# Varying a minibinder against a Flavobacterium peroxiredoxin

A tryptophan on a loop marks this site on the target, a thioredoxin-dependent peroxiredoxin from Flavobacterium. Helices supply much of the remaining surface, mixing leucines with polar side chains.

Target sequence: MIFTKITENTMPTLQEQIKALNEQLATQVPLETLMNFQHSITDLQATYSEKDTVKIGASFPEFELTDPSGQTIRLQDVHTEEKLIIAFFRGSWCPYCNLELQALEKALPLFHAKKSRLIAISPQKPVYNDNLQQTHRLSFPLLTDSENKLAQQLGITFRLQDFVRPHYQQLGIQLEDFNADSSGILPIPAIFVIDRNALIRYIYLDPDYRNRIEIATLTAQL

Starting minibinder, 63 residues: MSEPARRFVEFQYRIFAPLYEALMKFIDDDDDGDDDEADDAREYFADIFADYFKHLFAWGRRH

Structure prediction before any mutation:
């Protein structure tokens, strides 16, 4: 009872949490590294083309993805209500993804009230999805899109640029350790909402990985 | 613990420990001292981050 009022009134929004994260990173990460992260973002903004991305009104592809226990999960296994929210994220190594997944978990009652379910998809190995679920007490499926096959079908992938990879390594992030391949391909963080016929009704996609949809905005799409 | 796992654990700790502190200050700044609800929010975040670090370090030891 008390937690409901506190979580609604005193909790920072996802955007406020991201602002705090950005300020924290500015004090901890070398300036050259921050500049290369910014360049990686502006490069993707300039080179990404929406014309190759799936459109609202299209059918969401069938898929076979892997859950944290190694079981194969198909769209029909998780698409059991009026709407399905599908969140693509980069991996457990990404602090913005950690904040987003936690915010999505806290929002589950709002989604359920609108007959909507949630899954999250990344290229990372199942063991890292298990890590995320344990760490953040997540109750929705986290699924592995091996080699980004589904994300590439949707047109939402890019290859992490060679110039920024040493800066990722400096922070302890080697993508091949997380993703069972050496391609360097990542999904651009995205949210899809599909209806009972698996038609795409809403897309949030931003090449700037620091931006995430606010929960109230997402809920309004359900 | 392997070197890649150590680097990952150190990175995550370095980012999330101060982020937790910043979020606790947000709650403290919003609390005018009249509200047990802020204390409950503080405990909730403390529990979440404690579980996060516990699992992170356990994962690091396994890898």
């Amino acid at each position: 009872m008390i937690f409901t009022k506190i979580t609604e009134n005193t909790m920072p929004t996802l955007q406020e949490q991201i602002k705090a994260l950005n300020e924290q990173l500015a004090t901890q990460v070398p300036l050259e590294t921050l500049m290369n992260f910014q360049h990686s973002i502006t490069d993707l903004q300039a080179t990404y083309s929406e014309k190759d991305t799936v459109k609202i009104g299209a059918s969401f592809p069938e898929f076979e993805l892997t859950d944290p226990s190694g079981q194969t999960i198909r769209l029909q296994d998780v698409h059991t209500e009026e709407k399905l929210i599908i969140a693509f994220f980069r991996g457990s190594w990404c602090p913005y993804c950690n904040l987003e997944l936690q915010a999505l978990e806290k929002a589950l009652p709002l989604f359920h009230a609108k007959k909507s379910r949630l899954i999250a998809i990344s290229p990372q190995k199942p063991v890292y999805n298990d890590n995320l679920q344990q760490t953040h007490r997540l109750s929705f499926p986290l699924l592995t899109d091996s080699e980004n096959k589904l994300a590439q079908q949707l047109g939402i992938t890019f290859r992490l640029q060679d110039f920024v990879r040493p800066h990722y390594q400096q922070l302890g992030i080697q993508l091949e350790d997380f993703n069972a391949d050496s391609s360097g391909i990542l999904p651009i963080p995205a949210i899809f909402v599909i209806d009972r016929n698996a038609l795409i009704r809403y897309i949030y996609l931003d090449p700037d990985y620091r931006n995430r949809i606010e929960i109230a905005t997402l809920t309004a799409q359900l | 613990m392997s070197e890649p796992a150590r680097r990952f654990v150190e990175f995550q700790y370095r980012i999330f420990a101060p982020l937790y502190e910043a979020l606790m200050k947000f709650i403290d700044d919003d609390d005018d001292g009249d509200d047990d609800e802020a204390d409950d929010a503080r405990e909730y975040f403390a529990d979440i981050f404690a579980d996060y670090f516990k699992h992170l370090f356990a994962w690091g030891r396994r890898h």

All structures and binding outcomes here come from computation rather than experiment.

The binder's first helix runs from target Trp93, past Pro95 and Leu21, to Pro12. Its second helix meets target Met11 and the stretch from Tyr128 to Arg137. Each step changes the best binder so far, called the reference, and is judged against it.

## Step 1: L19E

Which bin does L19E belong in: stronger binder, weaker binder, or no change?

Prediction: Weaker binder. In the reference, Leu19 of the first helix rests against target Ala20, Leu21 and Leu99. The variant yields no reliable pose, plausibly because this nonpolar patch cannot compensate a buried charge. The starting design remains the reference.

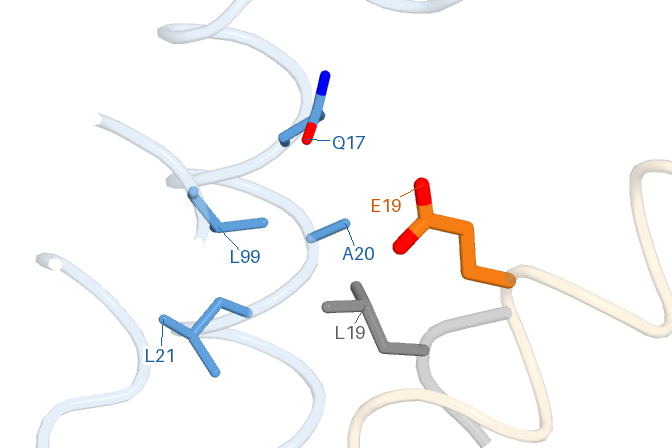
L19E beside target Ala20, Leu21 and Leu99, with the old side chain gray, the new one orange and target residues blue. The close-ups each come from a single predicted structure, whose polar contacts are dashed; a bond that most other predictions lack is treated as absent in the text.

## Step 2: E37D and H55N

Is the E37D, H55N variant a tighter or looser binder than the reference?

Prediction: Neither; modelled affinity is about the same. On the second helix, Asp37 settles against target Ile6, which glutamate only grazes. Asn55 keeps histidine's contacts with target Gln134 and Thr135 and adds a hydrogen bond to the Gln134 backbone. These additions bring no clear benefit, and neither change is kept.

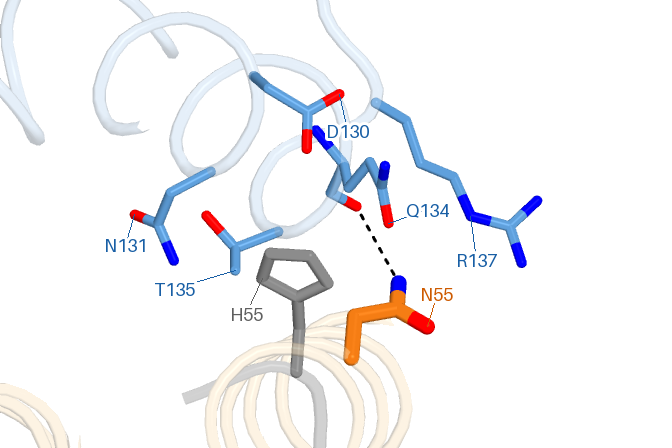
H55N near target Gln134 and Thr135.

## Step 3: E37F and Y44E

In which direction do E37F and Y44E push binding?

Prediction: Nowhere; it roughly stays put. On the second helix, Glu37 only brushes target Ile6, as Tyr44 does target Phe3 and Lys106. Neither replacement holds a steady contact, so little seems lost or gained. The reference stands.

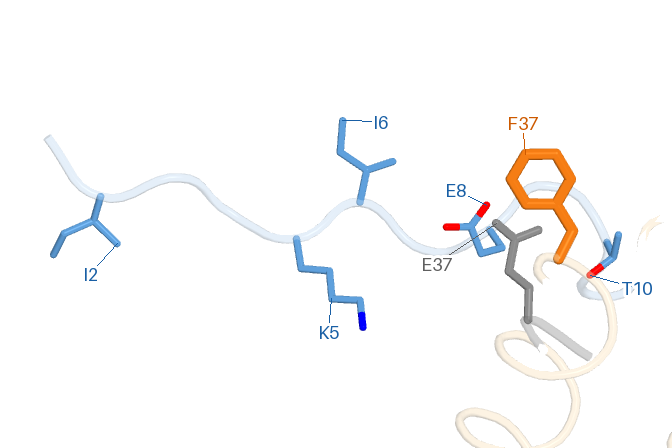
E37F near target Lys5, Ile6 and Glu8.

## Step 4: I15L and D30N

What impact do I15L and D30N have on binding strength?

Prediction: Binding strength increases greatly. Ile15, on the first helix, touches target Leu25 and Pro95, while leucine also reaches Leu21 and Gln24. Binder position 30 only skims target Asn9 before and after. Elsewhere, binder Gln12 gains a hydrogen bond to the target Trp93 backbone, though Leu19 loses target Leu99.

Leucine branches farther from the backbone and may fit this hollow better, but the step does not separate the changes. Both enter the reference.

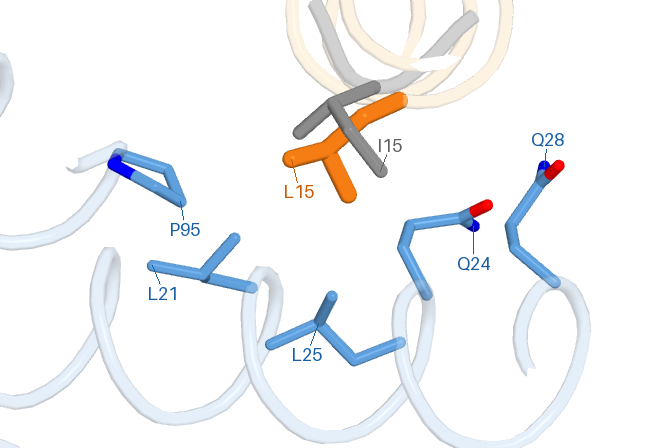
I15L among target Leu21, Gln24, Leu25 and Pro95.

## Step 5: L15W and F26G

Do L15W and F26G give a stronger binder, a weaker binder, or no change?

Prediction: Much weaker binder. On the first helix, Trp15 reaches target Gln28, Val29 and Leu171 but leaves Leu21 and Gln24. Gly26 gives up phenylalanine's hold on target Thr10, Met11 and Pro12. The binder shifts, and its Phe8 loses target Trp93. Added bulk, the missing ring or both may be responsible. Neither change is kept.

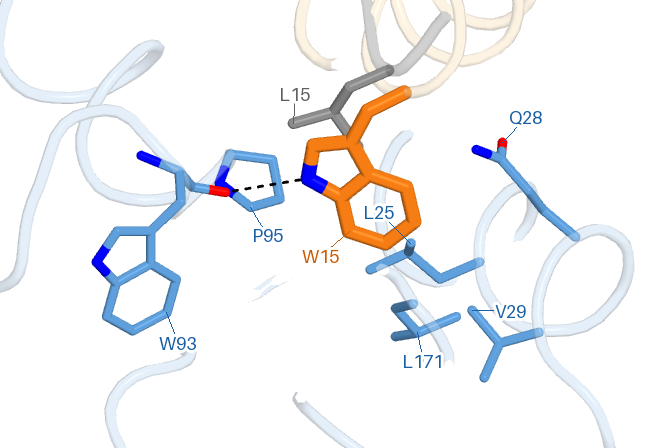
L15W near target Leu25, Gln28 and Trp93, with the old binder laid onto the new pose.

## Step 6: L15H and F26V

Relative to the reference, does the L15H, F26V variant bind more tightly or more loosely?

Prediction: Far more loosely. No dependable pose emerges to show new contacts. Histidine may be too polar beside target Leu21 and Leu25, and valine too short to cover target Pro12. Both are dropped.

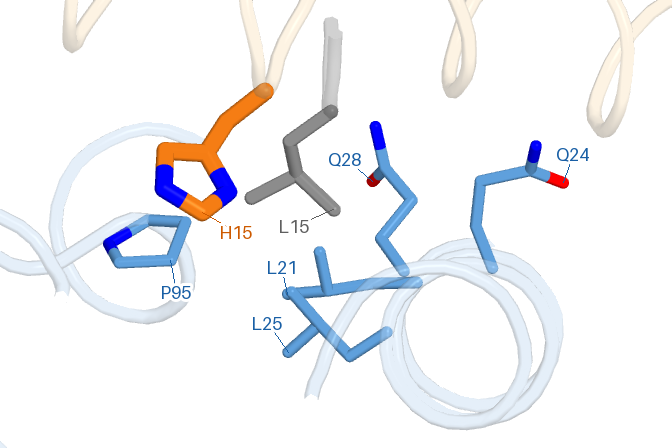
L15H beside target Leu21, Leu25 and Pro95.

## Step 7: L23W and H63W

Which way do L23W and H63W move binding?

Prediction: Sharply downward. Leu23, on the first helix, lies against target Met11 and Pro12, and tryptophan trades Met11 for Gln17 and Leu99. At the binder's tail, Trp63 meets target Tyr128 and Asp177, where histidine hardly engages. However, binder Arg7, Ile48 and Trp59 all lose interactions, suggesting that the added bulk disturbs the wider fit. The reference stands.

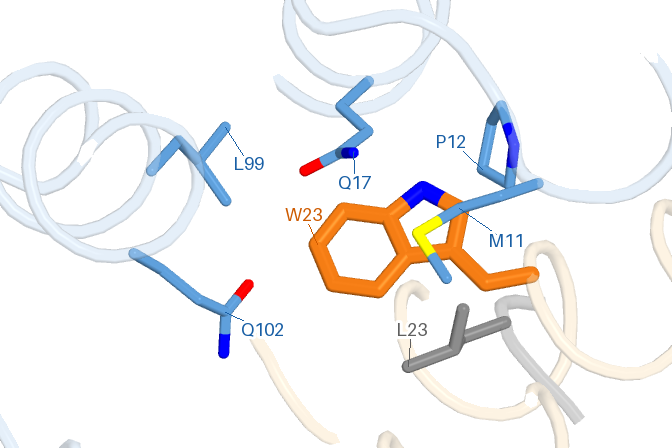
L23W among target Met11, Pro12, Gln17 and Leu99.

## Step 8: R7S and F8W

How do R7S and F8W affect binding strength?

Prediction: Binding strength decreases greatly. Early in the first helix, Arg7 hydrogen-bonds to the backbone of target Gln169 and Gln170, while Phe8 nestles among target Trp93, Gly172, Ile173 and Phe178. The variant cannot be placed reliably. Serine probably lacks the reach, and tryptophan may fit less well. Neither is kept.

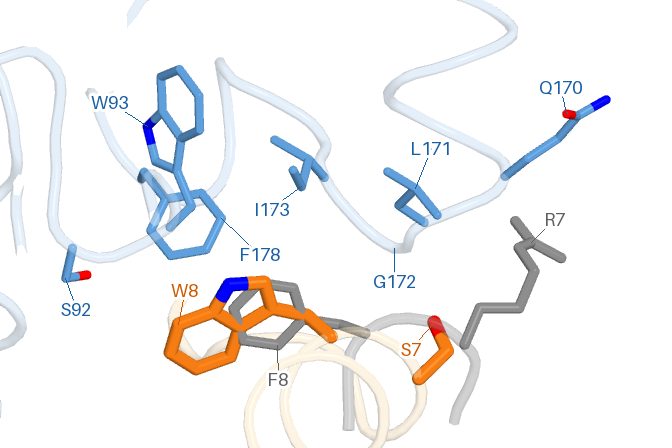
R7S and F8W near target Trp93, Gln170 and Phe178.

## Step 9: F11V and I48V

Where do F11V and I48V sort: stronger binder, weaker binder, or no change?

Prediction: Much weaker binder. On the first helix, Val11 keeps target Leu171 and adds Gly172, but loses phenylalanine's contact with Leu25. On the second, position 48 moves from target His136 and Arg137 to Gln102. The whole pose shifts, perhaps because smaller side chains leave gaps. Both changes are dropped.

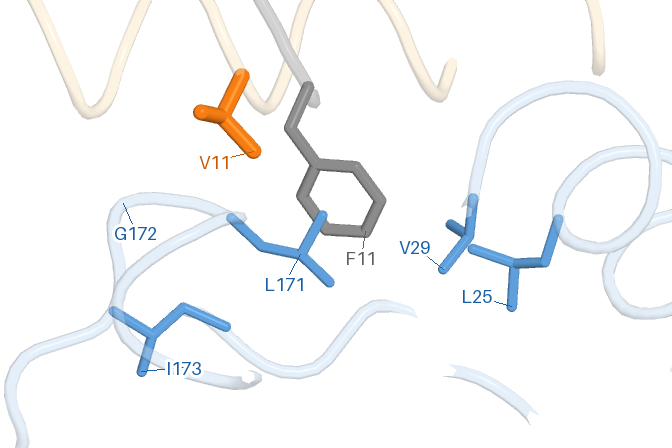
F11V near target Leu25, Leu171 and Gly172.

## Step 10: L15M and F16Y

Is the L15M, F16Y variant tighter or looser than the reference?

Prediction: Far looser. Of leucine's target partners, Met15 retains only Pro95. Its neighbor Tyr16 keeps target Asn98 but loses phenylalanine's contact with Pro95. A flexible chain and an added hydroxyl may pack less snugly here, though their effects cannot be separated. The reference stands.

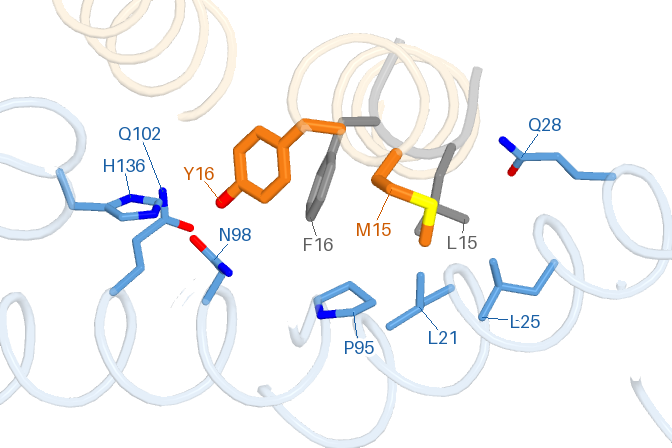
L15M and F16Y near target Leu25, Pro95 and Asn98.

## Step 11: F8K and L19F

In which direction do F8K and L19F push binding?

Prediction: Steeply downward. With no trustworthy pose, only the old contacts offer clues. Lysine would bring charge to the aromatic patch of target Trp93 and Phe178, and phenylalanine might crowd target Ala20 and Leu21. Neither is kept.

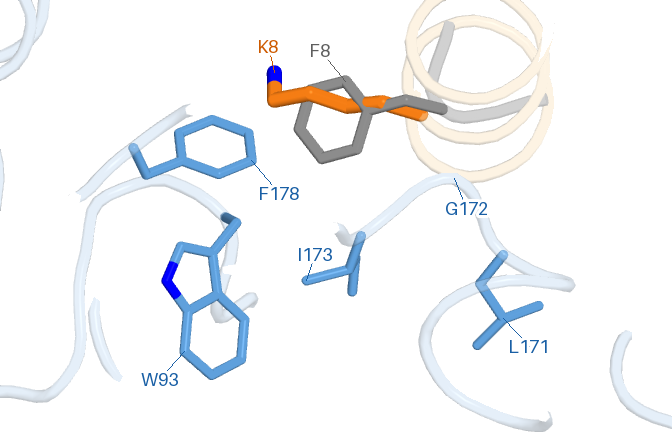
F8K near target Trp93, Ile173 and Phe178, with the variant laid onto the earlier design's pose.

## Step 12: Y44F and D51N

What do Y44F and D51N do to binding strength?

Prediction: Binding strength increases. On the second helix, Tyr44 touches target Phe3, whereas Phe44 lies against target Met11 and Lys106. Asn51 exchanges aspartate's salt bridge with target Arg137 for packing against it, and hydrogen-bonds to the backbone of target Gln134 and Thr135. Binder Leu19 also regains target Leu99.

An amide can donate hydrogen bonds to backbone carbonyls, which a carboxylate cannot, and this may contribute. Both changes join the reference.

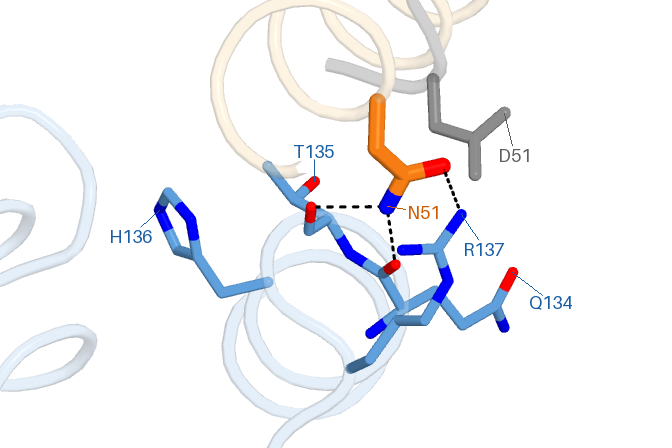
D51N beside target Gln134, Thr135 and Arg137.

## Step 13: F8W and N51E

Which bin fits F8W with N51E: stronger binder, weaker binder, or no change?

Prediction: Much weaker binder. Trp8 touches the same target residues as phenylalanine, so its contacts explain little. Glu51 forms a salt bridge with target Arg137, but asparagine's backbone hydrogen bonds vanish, as does the bridge from binder Asp47 to that arginine. The acids may compete for one partner. Both changes are dropped.

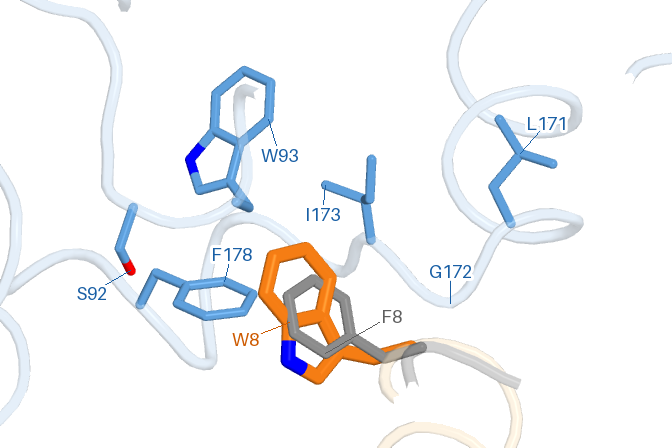
F8W among target Trp93, Gly172, Ile173 and Phe178.

## Step 14: W59L

Compared with the reference, is W59L a tighter or looser binder?

Prediction: Looser. Trp59, late in the second helix, only grazes target Tyr128 and Asn131, while leucine rests against Tyr128. The contacts do not explain the decline. Tryptophan stays.

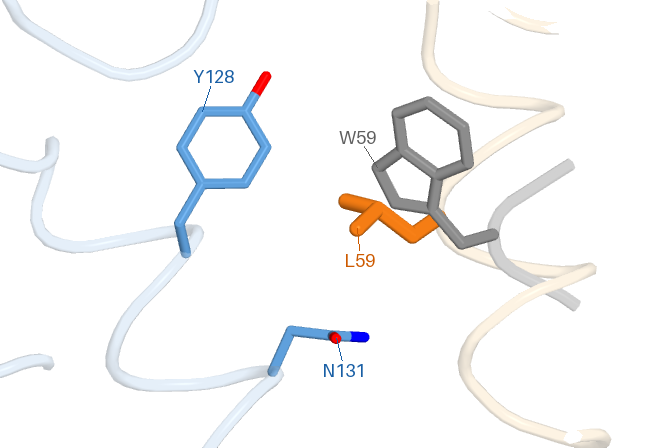
W59L beside target Tyr128 and Asn131.

## Step 15: D47Y

Which way does D47Y move binding?

Prediction: Nowhere; it stays about level. On the second helix, aspartate's salt bridge to target Arg137 gives way to a hydrogen bond and packing from tyrosine, while binder Asn51 loses its contact with that arginine. The exchanges appear to balance, and Asp47 stays.

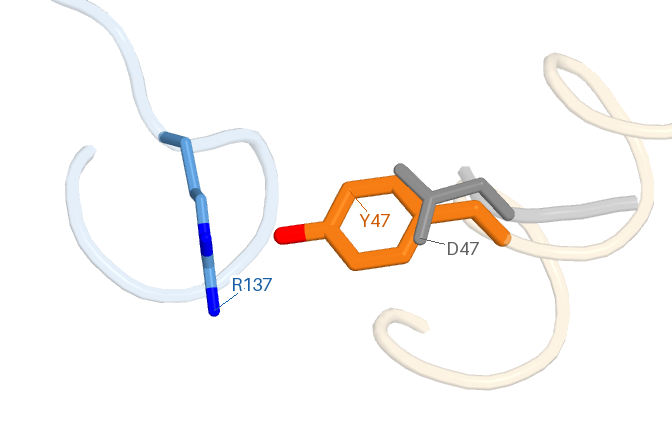
D47Y beside target Arg137.

## Step 16: P18G

What impact does P18G have on binding strength?

Prediction: Binding strength increases. Pro18, within the first helix, leans on target Gln24, whereas glycine hydrogen-bonds to it through the binder's backbone. The backbones of binder Arg14 and Leu15 also gain hydrogen bonds to target Gln28. Removing proline's rigid ring may let these glutamines approach the main chain. P18G joins the reference.

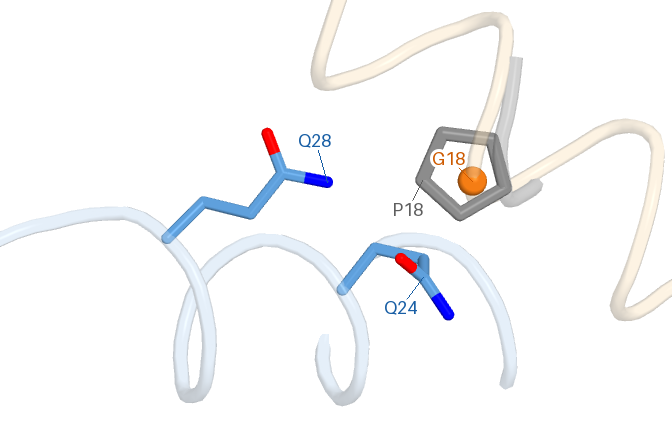
P18G beside target Gln24 and Gln28.

## Step 17: R7W and F11D

Do R7W and F11D give a stronger binder, a weaker binder, or no change?

Prediction: Much weaker binder. Trp7 loses arginine's hydrogen bonds to the backbone of target Gln169 and Gln170. Asp11 makes only glancing contact where phenylalanine covers target Leu25, Val29 and Leu171, a nonpolar surface unlikely to suit a charge. Neither change is kept.

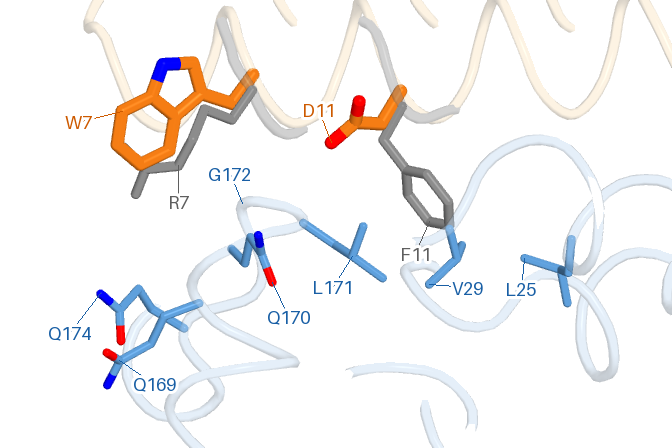
R7W and F11D near target Leu25, Val29, Gln170 and Leu171.

## What this target wants from a binder

The best design is the reference from step 16, carrying I15L, P18G, D30N, Y44F and D51N. It is predicted to bind far better than the start, with a confidently modelled interface.

Final sequence: MSEPARRFVEFQYRLFAGLYEALMKFIDDNDDGDDDEADDAREFFADIFANYFKHLFAWGRRH

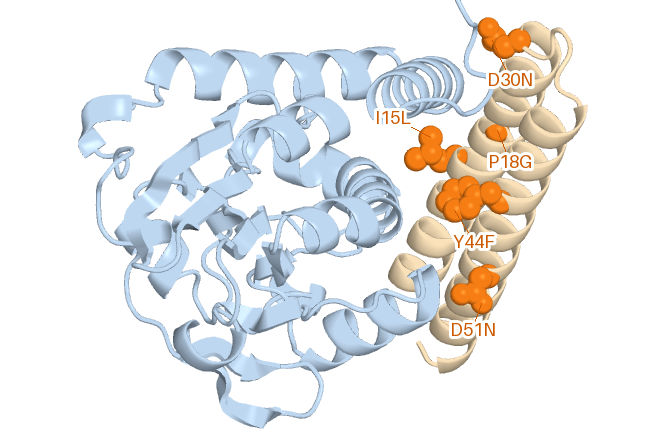
The whole final complex, with the target pale blue, the binder pale orange and side chains that differ from the start as orange spheres.

On the binder's first helix, the predictions favor a closely fitted nonpolar face: Phe8 against target Trp93 and Phe178, Phe11 against target Leu25 and Leu171, Leu15 and Phe16 around target Pro95, Leu19 against target Leu21, and Leu23 and Phe26 over target Pro12. They also favor hydrogen bonds involving backbone, with binder Arg7 and Gln12 reaching the target's main chain and Gly18 offering its own.

On the second helix, they favor Phe44 near target Met11 paired with neutral Asn51 near target Gln134 and Thr135, and tryptophan over leucine at 59. Binder positions 37, 47 and 55 tolerate the replacements tried.

The predictions disfavor charge at binder positions 8, 11 and 19, smaller side chains at 11 and 26, and tryptophan at 8, 15 and 23. Apart from L19E, these warnings come from paired changes, so each position's share is uncertain.